The target was the ethanolamine utilization protein EutQ from Alphaproteobacteria.

Target sequence: MTSTEKTPPRVARFADLSFAPRFAYPEMCEVTEVAGLADRSELAGGFARFRAAEIPWQVRYDELILVLEGQFSVETPEGVLSAGPRDTIWLPAGTPVTYRAEDALVFYSLQPASWASAEGEA

Starting nanobody, numbered sequentially like the target: QVQLQESGGGLVQPGGSLRLSCAASGLTDSYNAMGWFRQAPGKEREFVAMILFVDDYTDYADSVKGRFTISRDNGKNTVYLQMDSLKPEDTAVYYCAAGVASMGPGGGAATYDSWGQGTQVTVSS

Here is the predicted structure of the unmutated complex.
């Protein structure tokens, strides 16, 4: 497979996924990307698991978050967005947020998948 | 083969400063983040600071915020940790790590694929 071709269609089996700790706040959030830049995809998606979490961030991408388990909240300058299972949260690029959850599992999708690509690497 | 080499550790009095360096070689294009972790005797390794390559976004553990500054050389693949106002509780082995920031809520997670050998920082009177 060349580095310019998208990877073939596949199933990501949840039981086979390995969650990795978030770089900042690793005790509060683990993530596993199931598709994204490594696939040459324009969008990225994966799962995030939150435990006793209070995580500030500014989103660098357009994002949809589907709550799968527990209760999940996003504080924004315009108010708190609270969601439970099967609810979705929309976050446009540039939104300052604080993610909050005691125990939640979410699926996220976002675009562009390349938001974190290193400038000048090469 | 990715290699990370820390330097700059040492013994310092409370209130003093140290600057740690981490020189990386062999990073592939997929690496987009570096960070510092530390481990005190009898404790689990804990996050200290991180920097993303794309726009030099930084974040810090609450215990060091305002005292430590992570930065990156505009040359390739060297990251620094400026540690000011050091306290005895900052005593630890400090590790440099490099990884790939994943997409996700809260700015991504890094898979820490590469770690340095560590450099000792000791803060004592």
């Amino acid at each position: 497979m060349t580095s310019t071709e998208k990877t073939p269609p596949r199933v990501a089996r949840f039981a086979d996924l390995s969650f990795a700790p978030r770089f900042a706040y690793p005790e509060m959030c683990e993530v596993t990307e199931v598709a994204g830049l490594a696939d040459r995809s324009e969008l990225a998606g994966g799962f995030a698991r939150f435990r006793a979490a209070e995580i500030p961030w500014q989103v660098r991408y357009d994002e949809l978050i589907l709550v799968l388990e527990g209760q999940f909240s996003v504080e924004t300058p315009e108010g708190v967005l609270s969601a439970g299972p099967r609810d979705t949260i929309w976050l446009p690029a540039g939104t300052p947020v604080t993610y909050r959850a005691e125990d939640a599992l979410v699926f996220y999708s976002l675009q562009p998948a390349s938001w974190a690509s290193a400038e000048g690497e090469a | 083969q990715v290699q990370l080499q820390e330097s700059g550790g040492g013994l310092v009095q409370p209130g003093g400063s140290l600057r740690l360096s981490c020189a990386a070689s062999g990073l592939t294009d997929s690496y987009n983040a570096m960070g510092w972790f530390r481990q005190a005797p009898g404790k689990e390794r804990e996050f200290v600071a991180m920097i993303l390559f794309v726009d030099d976004y930084t974040d810090y553990a609450d215990s060091v915020k305002g005292r430590f500054t992570i930065s990156r050389d505009n040359g390739k693949n060297t990251v620094y940790l400026q540690m000011d106002s050091l306290k005895p509780e900052d005593t630890a082995v400090y590790y440099c790590a490099a990884g790939v920031a994943s997409m996700g809520p809260g700015g991504g997670a890094a898979t820490y694929d590469s770690w340095g050998q560590g450099t000792q920082v000791t803060v004592s009177s």

All structures, and all gains or losses in binding, were computed rather than measured.

## Step 1

Leu27Tyr/Tyr31Trp/Gly104Ala/Gly106Arg was expected to reduce affinity relative to the starting nanobody, which remained the working design. All four mutations added bulk, two in CDR1 and two in CDR3. Neither sequence could be placed reliably on EutQ, so contacts offered no explanation.

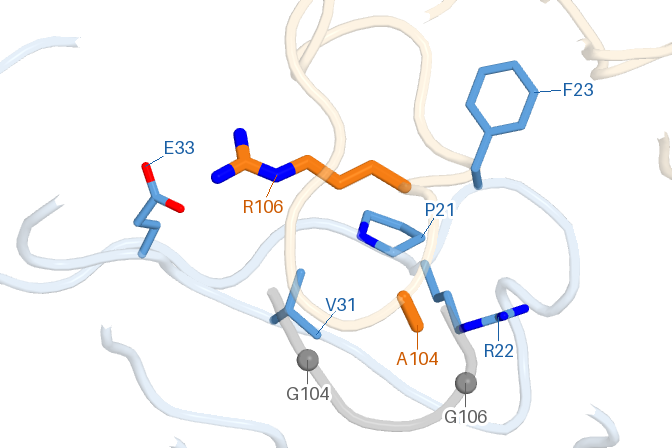
Gly106Arg and Gly104Ala near target Arg22, Phe23 and Glu33, with the old binder overlaid on the new pose (old side chains gray, new orange, target blue). Only one of the repeated predictions is pictured each time, with dashes for its possible hydrogen bonds; the text counts only contacts that most of the models share.

## Step 2

Gly108Pro/Ala110Asp/Tyr112Thr left predicted affinity about the same and was not kept. These mutations restricted the CDR3 backbone, added a negative charge and removed an aromatic ring, but the binding mode stayed uncertain.

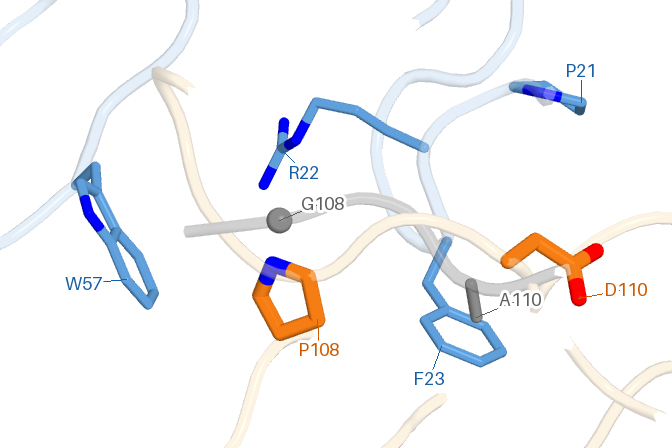
Ala110Asp and Gly108Pro with target Pro21, Arg22, Phe23 and Trp57.

## Step 3

Met34Thr scored level with the working design and was set aside. The smaller, polar CDR1 residue grazed target Phe23 in the model, whereas the position of Met34 relative to the target had been unresolved.

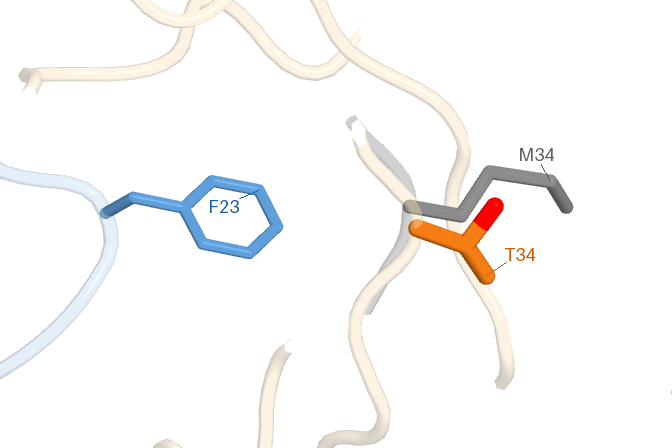
Met34Thr with target Phe23.

## Step 4

Gly35Asp/Tyr57Phe/Gly106Lys was a poorer predicted binder and was discarded. It placed charges in CDR1 and CDR3 and removed a hydroxyl from CDR2. With no dependable complex before or after, the loss could not be traced to any contact.

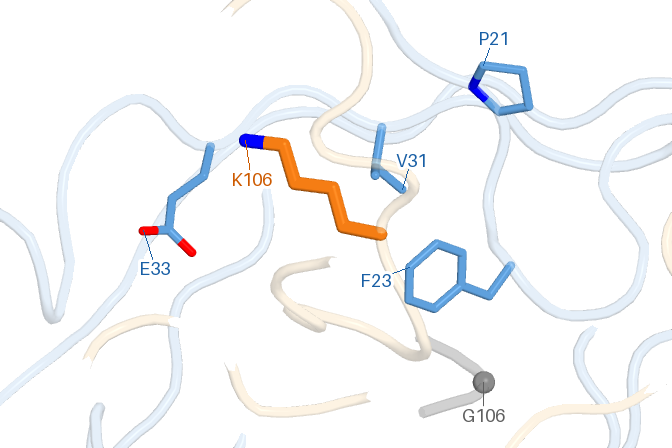
Gly106Lys near target Pro21, Phe23, Val31 and Glu33, with the old binder overlaid on the new pose.

## Step 5

Gly106Arg alone was expected to be a weaker binder and was dropped. The binding mode was again unresolved. All three variants with arginine or lysine here had fared worse, suggesting that the starting CDR3 either needed the flexibility of glycine or poorly tolerated a long, positive side chain.

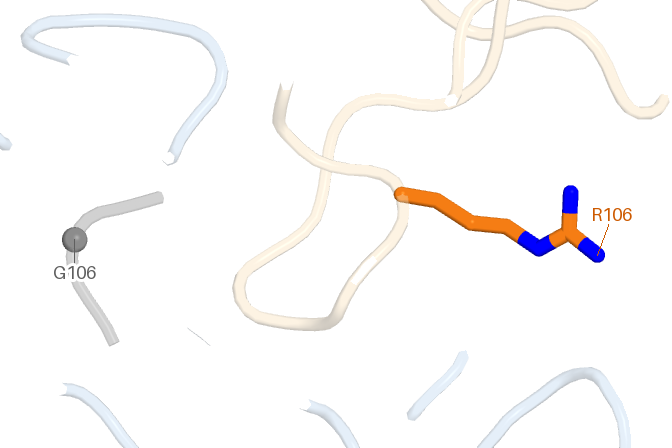
Gly106Arg, with the old binder overlaid on the new pose and no target residue close enough to draw.

## Step 6

Ile51Pro/Val54Thr/Gly107Ile scored below the working design, which was retained. Proline could have disturbed the strand leading into CDR2, and isoleucine could have constrained CDR3, but the complex was too uncertain to support either explanation.

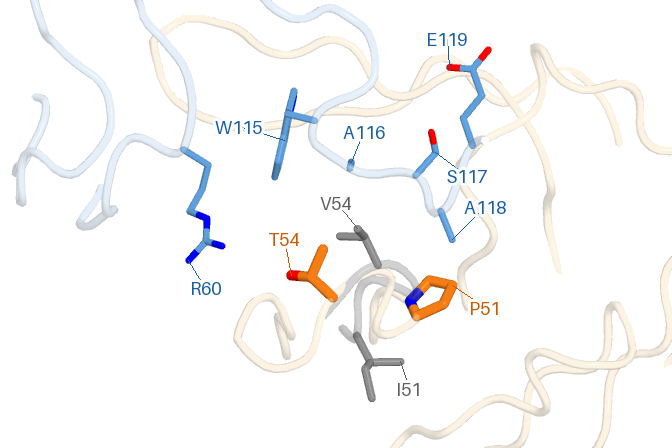
Val54Thr and Ile51Pro with target Arg60 and the segment from Trp115 to Glu119.

## Step 7

Gly99Ser/Met103Trp/Pro105Ile was expected to enhance affinity and became the working design. These CDR3 positions, previously impossible to place, now made defined contacts. Binder Ser99 lay against target Phe23, and Trp103 against Phe23 and Trp115. Binder Ile105 nestled among target Ala48, Phe50, Ile65 and Tyr108, while its backbone hydrogen-bonded to Arg22 and Glu63.

A branched hydrocarbon suits such a largely nonpolar pocket, and replacing proline frees a backbone amide for hydrogen bonding. Ile105 was therefore a plausible anchor, although the three mutations were not tested separately.

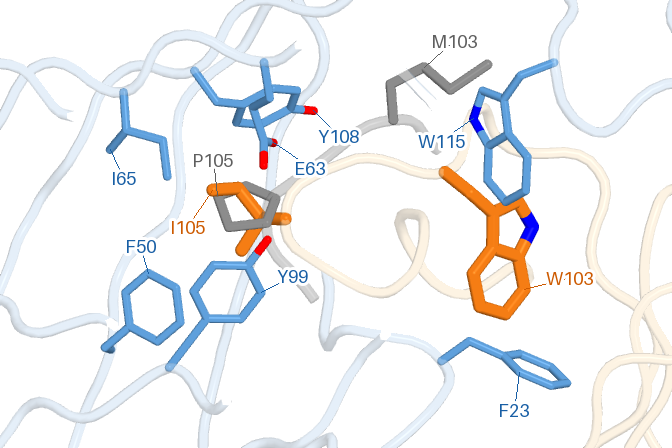
Pro105Ile and Met103Trp with target Phe23, Phe50, Glu63, Ile65, Tyr108 and Trp115.

## Step 8

With Tyr112Gly, predicted affinity was much higher, and the mutation was carried forward. Neither residue made persistent contact with EutQ, so contacts did not explain the gain. Glycine may have let CDR3 adopt a more suitable shape.

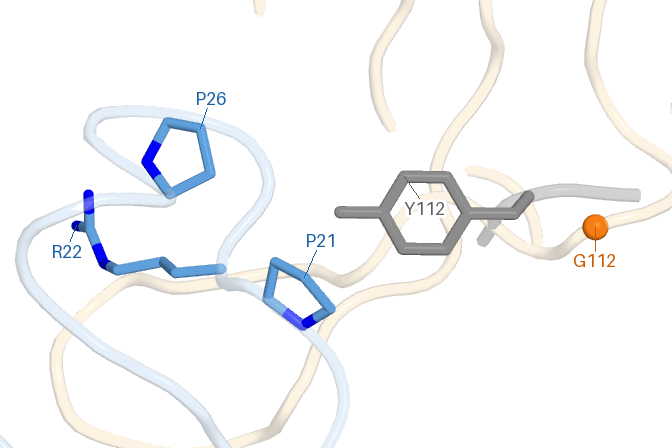
Tyr112Gly with target Pro21, Arg22 and Pro26.

## Step 9

Leu52Tyr was expected to reduce affinity and was not adopted. In CDR2, leucine had rested against target Trp57, Arg60 and Trp115. Tyrosine kept both tryptophan contacts but lost Arg60, and a new hydrogen bond from binder Ser102 to the backbone of target Ala113 evidently did not compensate. The larger, flat ring may have fitted less well than leucine.

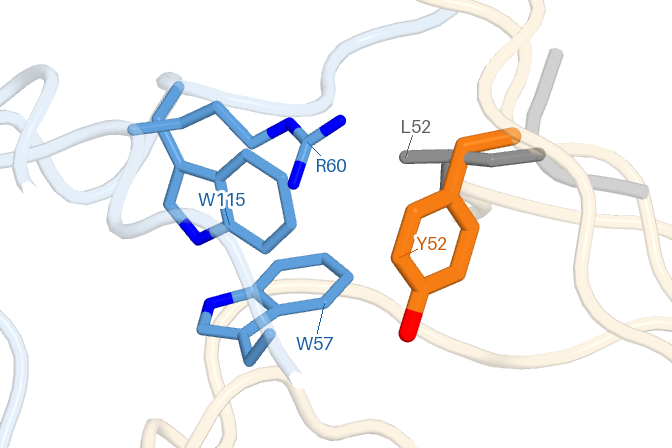
Leu52Tyr with target Trp57, Arg60 and Trp115.

## Step 10

Ala33Val/Asp59Asn/Ser102Asn/Thr111Tyr was a better predicted binder and replaced the working design. Binder Thr111 had made no lasting contact, whereas Tyr111 lay against target Pro21 and Pro26 and formed a main-chain hydrogen bond with Pro21. Aromatic rings pair well with proline, so this may have contributed, though no mutation was isolated.

Binder Val33 preserved the alanine's contact with target Phe23. Asn59 stayed against target Tyr25 but lost the aspartate's hydrogen bond to it. Position 102 remained peripheral, brushing target Glu33 and Trp115 instead of Tyr108 and Trp115. Elsewhere in the binder, framework Phe47 gained contact with target Tyr25, and Leu52 lost contact with Arg60.

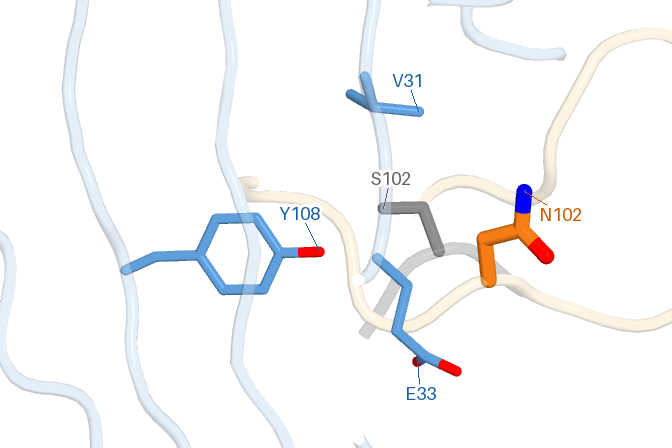
Ser102Asn with target Val31, Glu33 and Tyr108.

## Step 11

Trp103Leu made little difference to predicted affinity, and tryptophan was kept. The indole had pressed against target Trp115, whereas leucine only skimmed Glu33, Tyr108, Leu110 and Trp115. Close aromatic packing at this CDR3 position thus appeared dispensable.

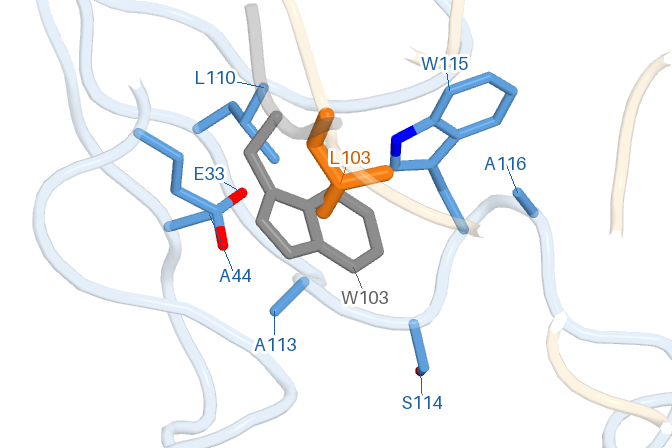
Trp103Leu with target Glu33, Leu110 and Trp115.

## Step 12

Gly35Ser/Asn59Gln/Ala110Pro was expected to be a much weaker binder and was rejected. Binder Gly35 had lightly touched target Phe23, Ala110 had grazed Pro21 and Phe23, and Asn59 had rested on Tyr25. The variant could no longer be placed with confidence. Added bulk or rigidity may have crowded this target loop, but the responsible mutation was not identified.

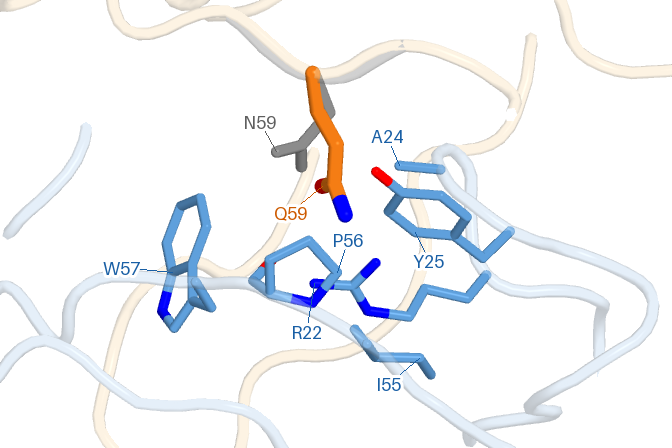
Asn59Gln near target Ala24, Tyr25 and Trp57, with the variant overlaid on the earlier design's pose.

## Step 13

Ala109Pro scored about the same as the working design and was not retained. Alanine in CDR3 had formed a main-chain hydrogen bond with target Phe23, whereas proline, which lacks an amide hydrogen, only brushed Arg22 and Phe23. Binder Trp103 also shifted from target Trp115 to Val31 and Thr32. Either the bond mattered little or other changes offset its loss.

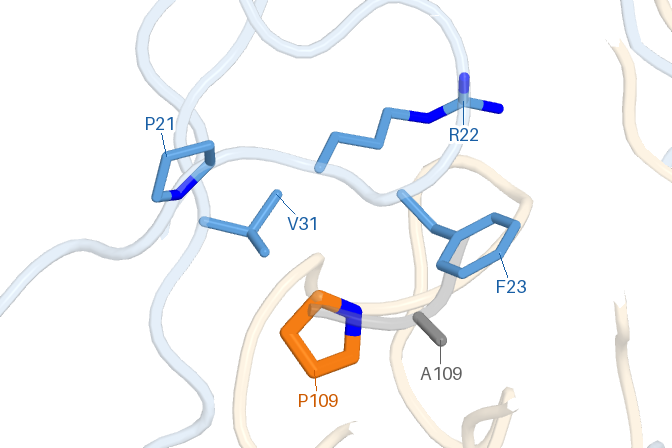
Ala109Pro with target Pro21, Arg22, Phe23 and Val31.

## Step 14

For Asn32Glu/Gly35Phe/Gly107Pro, predicted affinity was far lower, and the working design stood. Binder Asn32 had contacted target Ala116, Gly35 had lain just beside Phe23, and Gly107 had skimmed Arg22, Trp57 and Tyr61. No reliable binding mode survived. The two glycine sites may have had little room for rings. Every replacement of Gly35 had accompanied a loss, although none was tested alone.

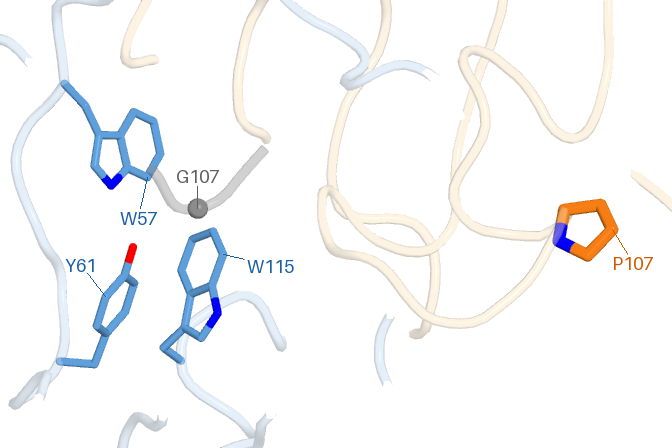
Gly107Pro near target Trp57, Tyr61 and Trp115, with the variant overlaid on the earlier design's pose.

## Step 15

Ala101Leu was expected to enhance affinity and was adopted. Alanine had made only glancing contact with target Trp115, whereas the longer CDR3 side chain reached Phe23, probably covering more of its hydrophobic ring. Binder Tyr57 also gained contact with target Gln58 and a hydrogen bond to the Trp57 backbone.

The gain came despite three lost contacts: binder Asn32 with target Ala116, Trp103 with Trp115, and Ile105 with Ile65. Framework Asp62 also came close to the like-charged target Glu54.

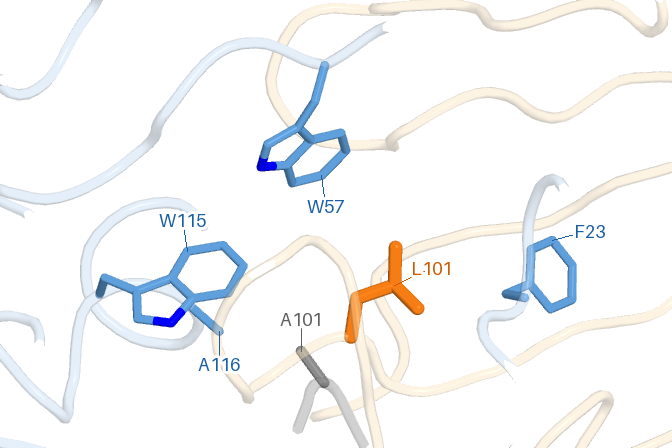
Ala101Leu with target Phe23, Trp57, Trp115 and Ala116.

## Final design

The best design combined Ala33Val/Asp59Asn/Gly99Ser/Ala101Leu/Ser102Asn/Met103Trp/Pro105Ile/Thr111Tyr/Tyr112Gly. It was a far better predicted binder than the starting nanobody, and its interface was modelled with confidence.

Final sequence: QVQLQESGGGLVQPGGSLRLSCAASGLTDSYNVMGWFRQAPGKEREFVAMILFVDDYTNYADSVKGRFTISRDNGKNTVYLQMDSLKPEDTAVYYCAASVLNWGIGGGAAYGDSWGQGTQVTVSS

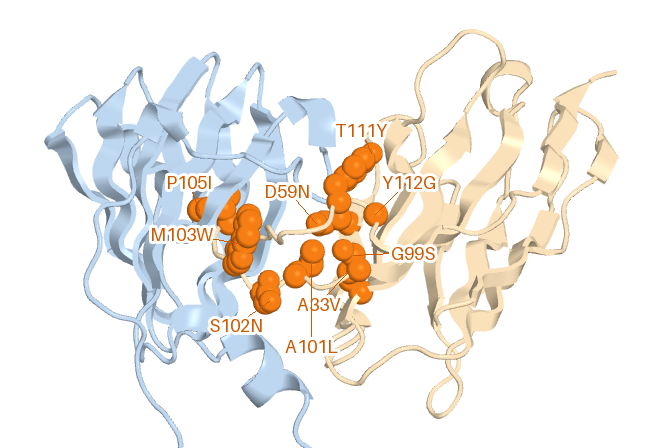
The final complex, with the target pale blue, the binder pale orange and side chains that differ from the start as orange spheres.

## What the predictions favor

The predictions favored a largely nonpolar enclosure for the target loop from Pro21 to Pro26. Target Phe23 was central, surrounded by binder Val33, Phe37, Met50, Ala97, Ser99, Leu101 and Tyr111, with leucine preferred to alanine at 101. Aromatic Tyr111 and Phe47 covered the loop's prolines between them, while binder Asn59 and the Tyr60 backbone engaged target Tyr25.

A second anchor was the branched, hydrophobic Ile105, seated among target Ala48, Phe50, Tyr99 and Tyr108. Its backbone hydrogen-bonded to target Arg22 and Tyr61, and that of binder Gly104 to Tyr108. In CDR2, Leu52 and Tyr57 met target Trp57, and the acidic Asp55 formed a salt bridge with target Arg60. Glycine was strongly preferred to tyrosine at binder position 112 despite making no steady contact, while 103 tolerated leucine and 109 proline.

The predictions argued against tyrosine at binder position 52 and, at least in the starting design, a long basic residue at 106. More tentatively, because the evidence came from combined mutations, they favored keeping Gly35 and Gly107 and avoiding proline at 110.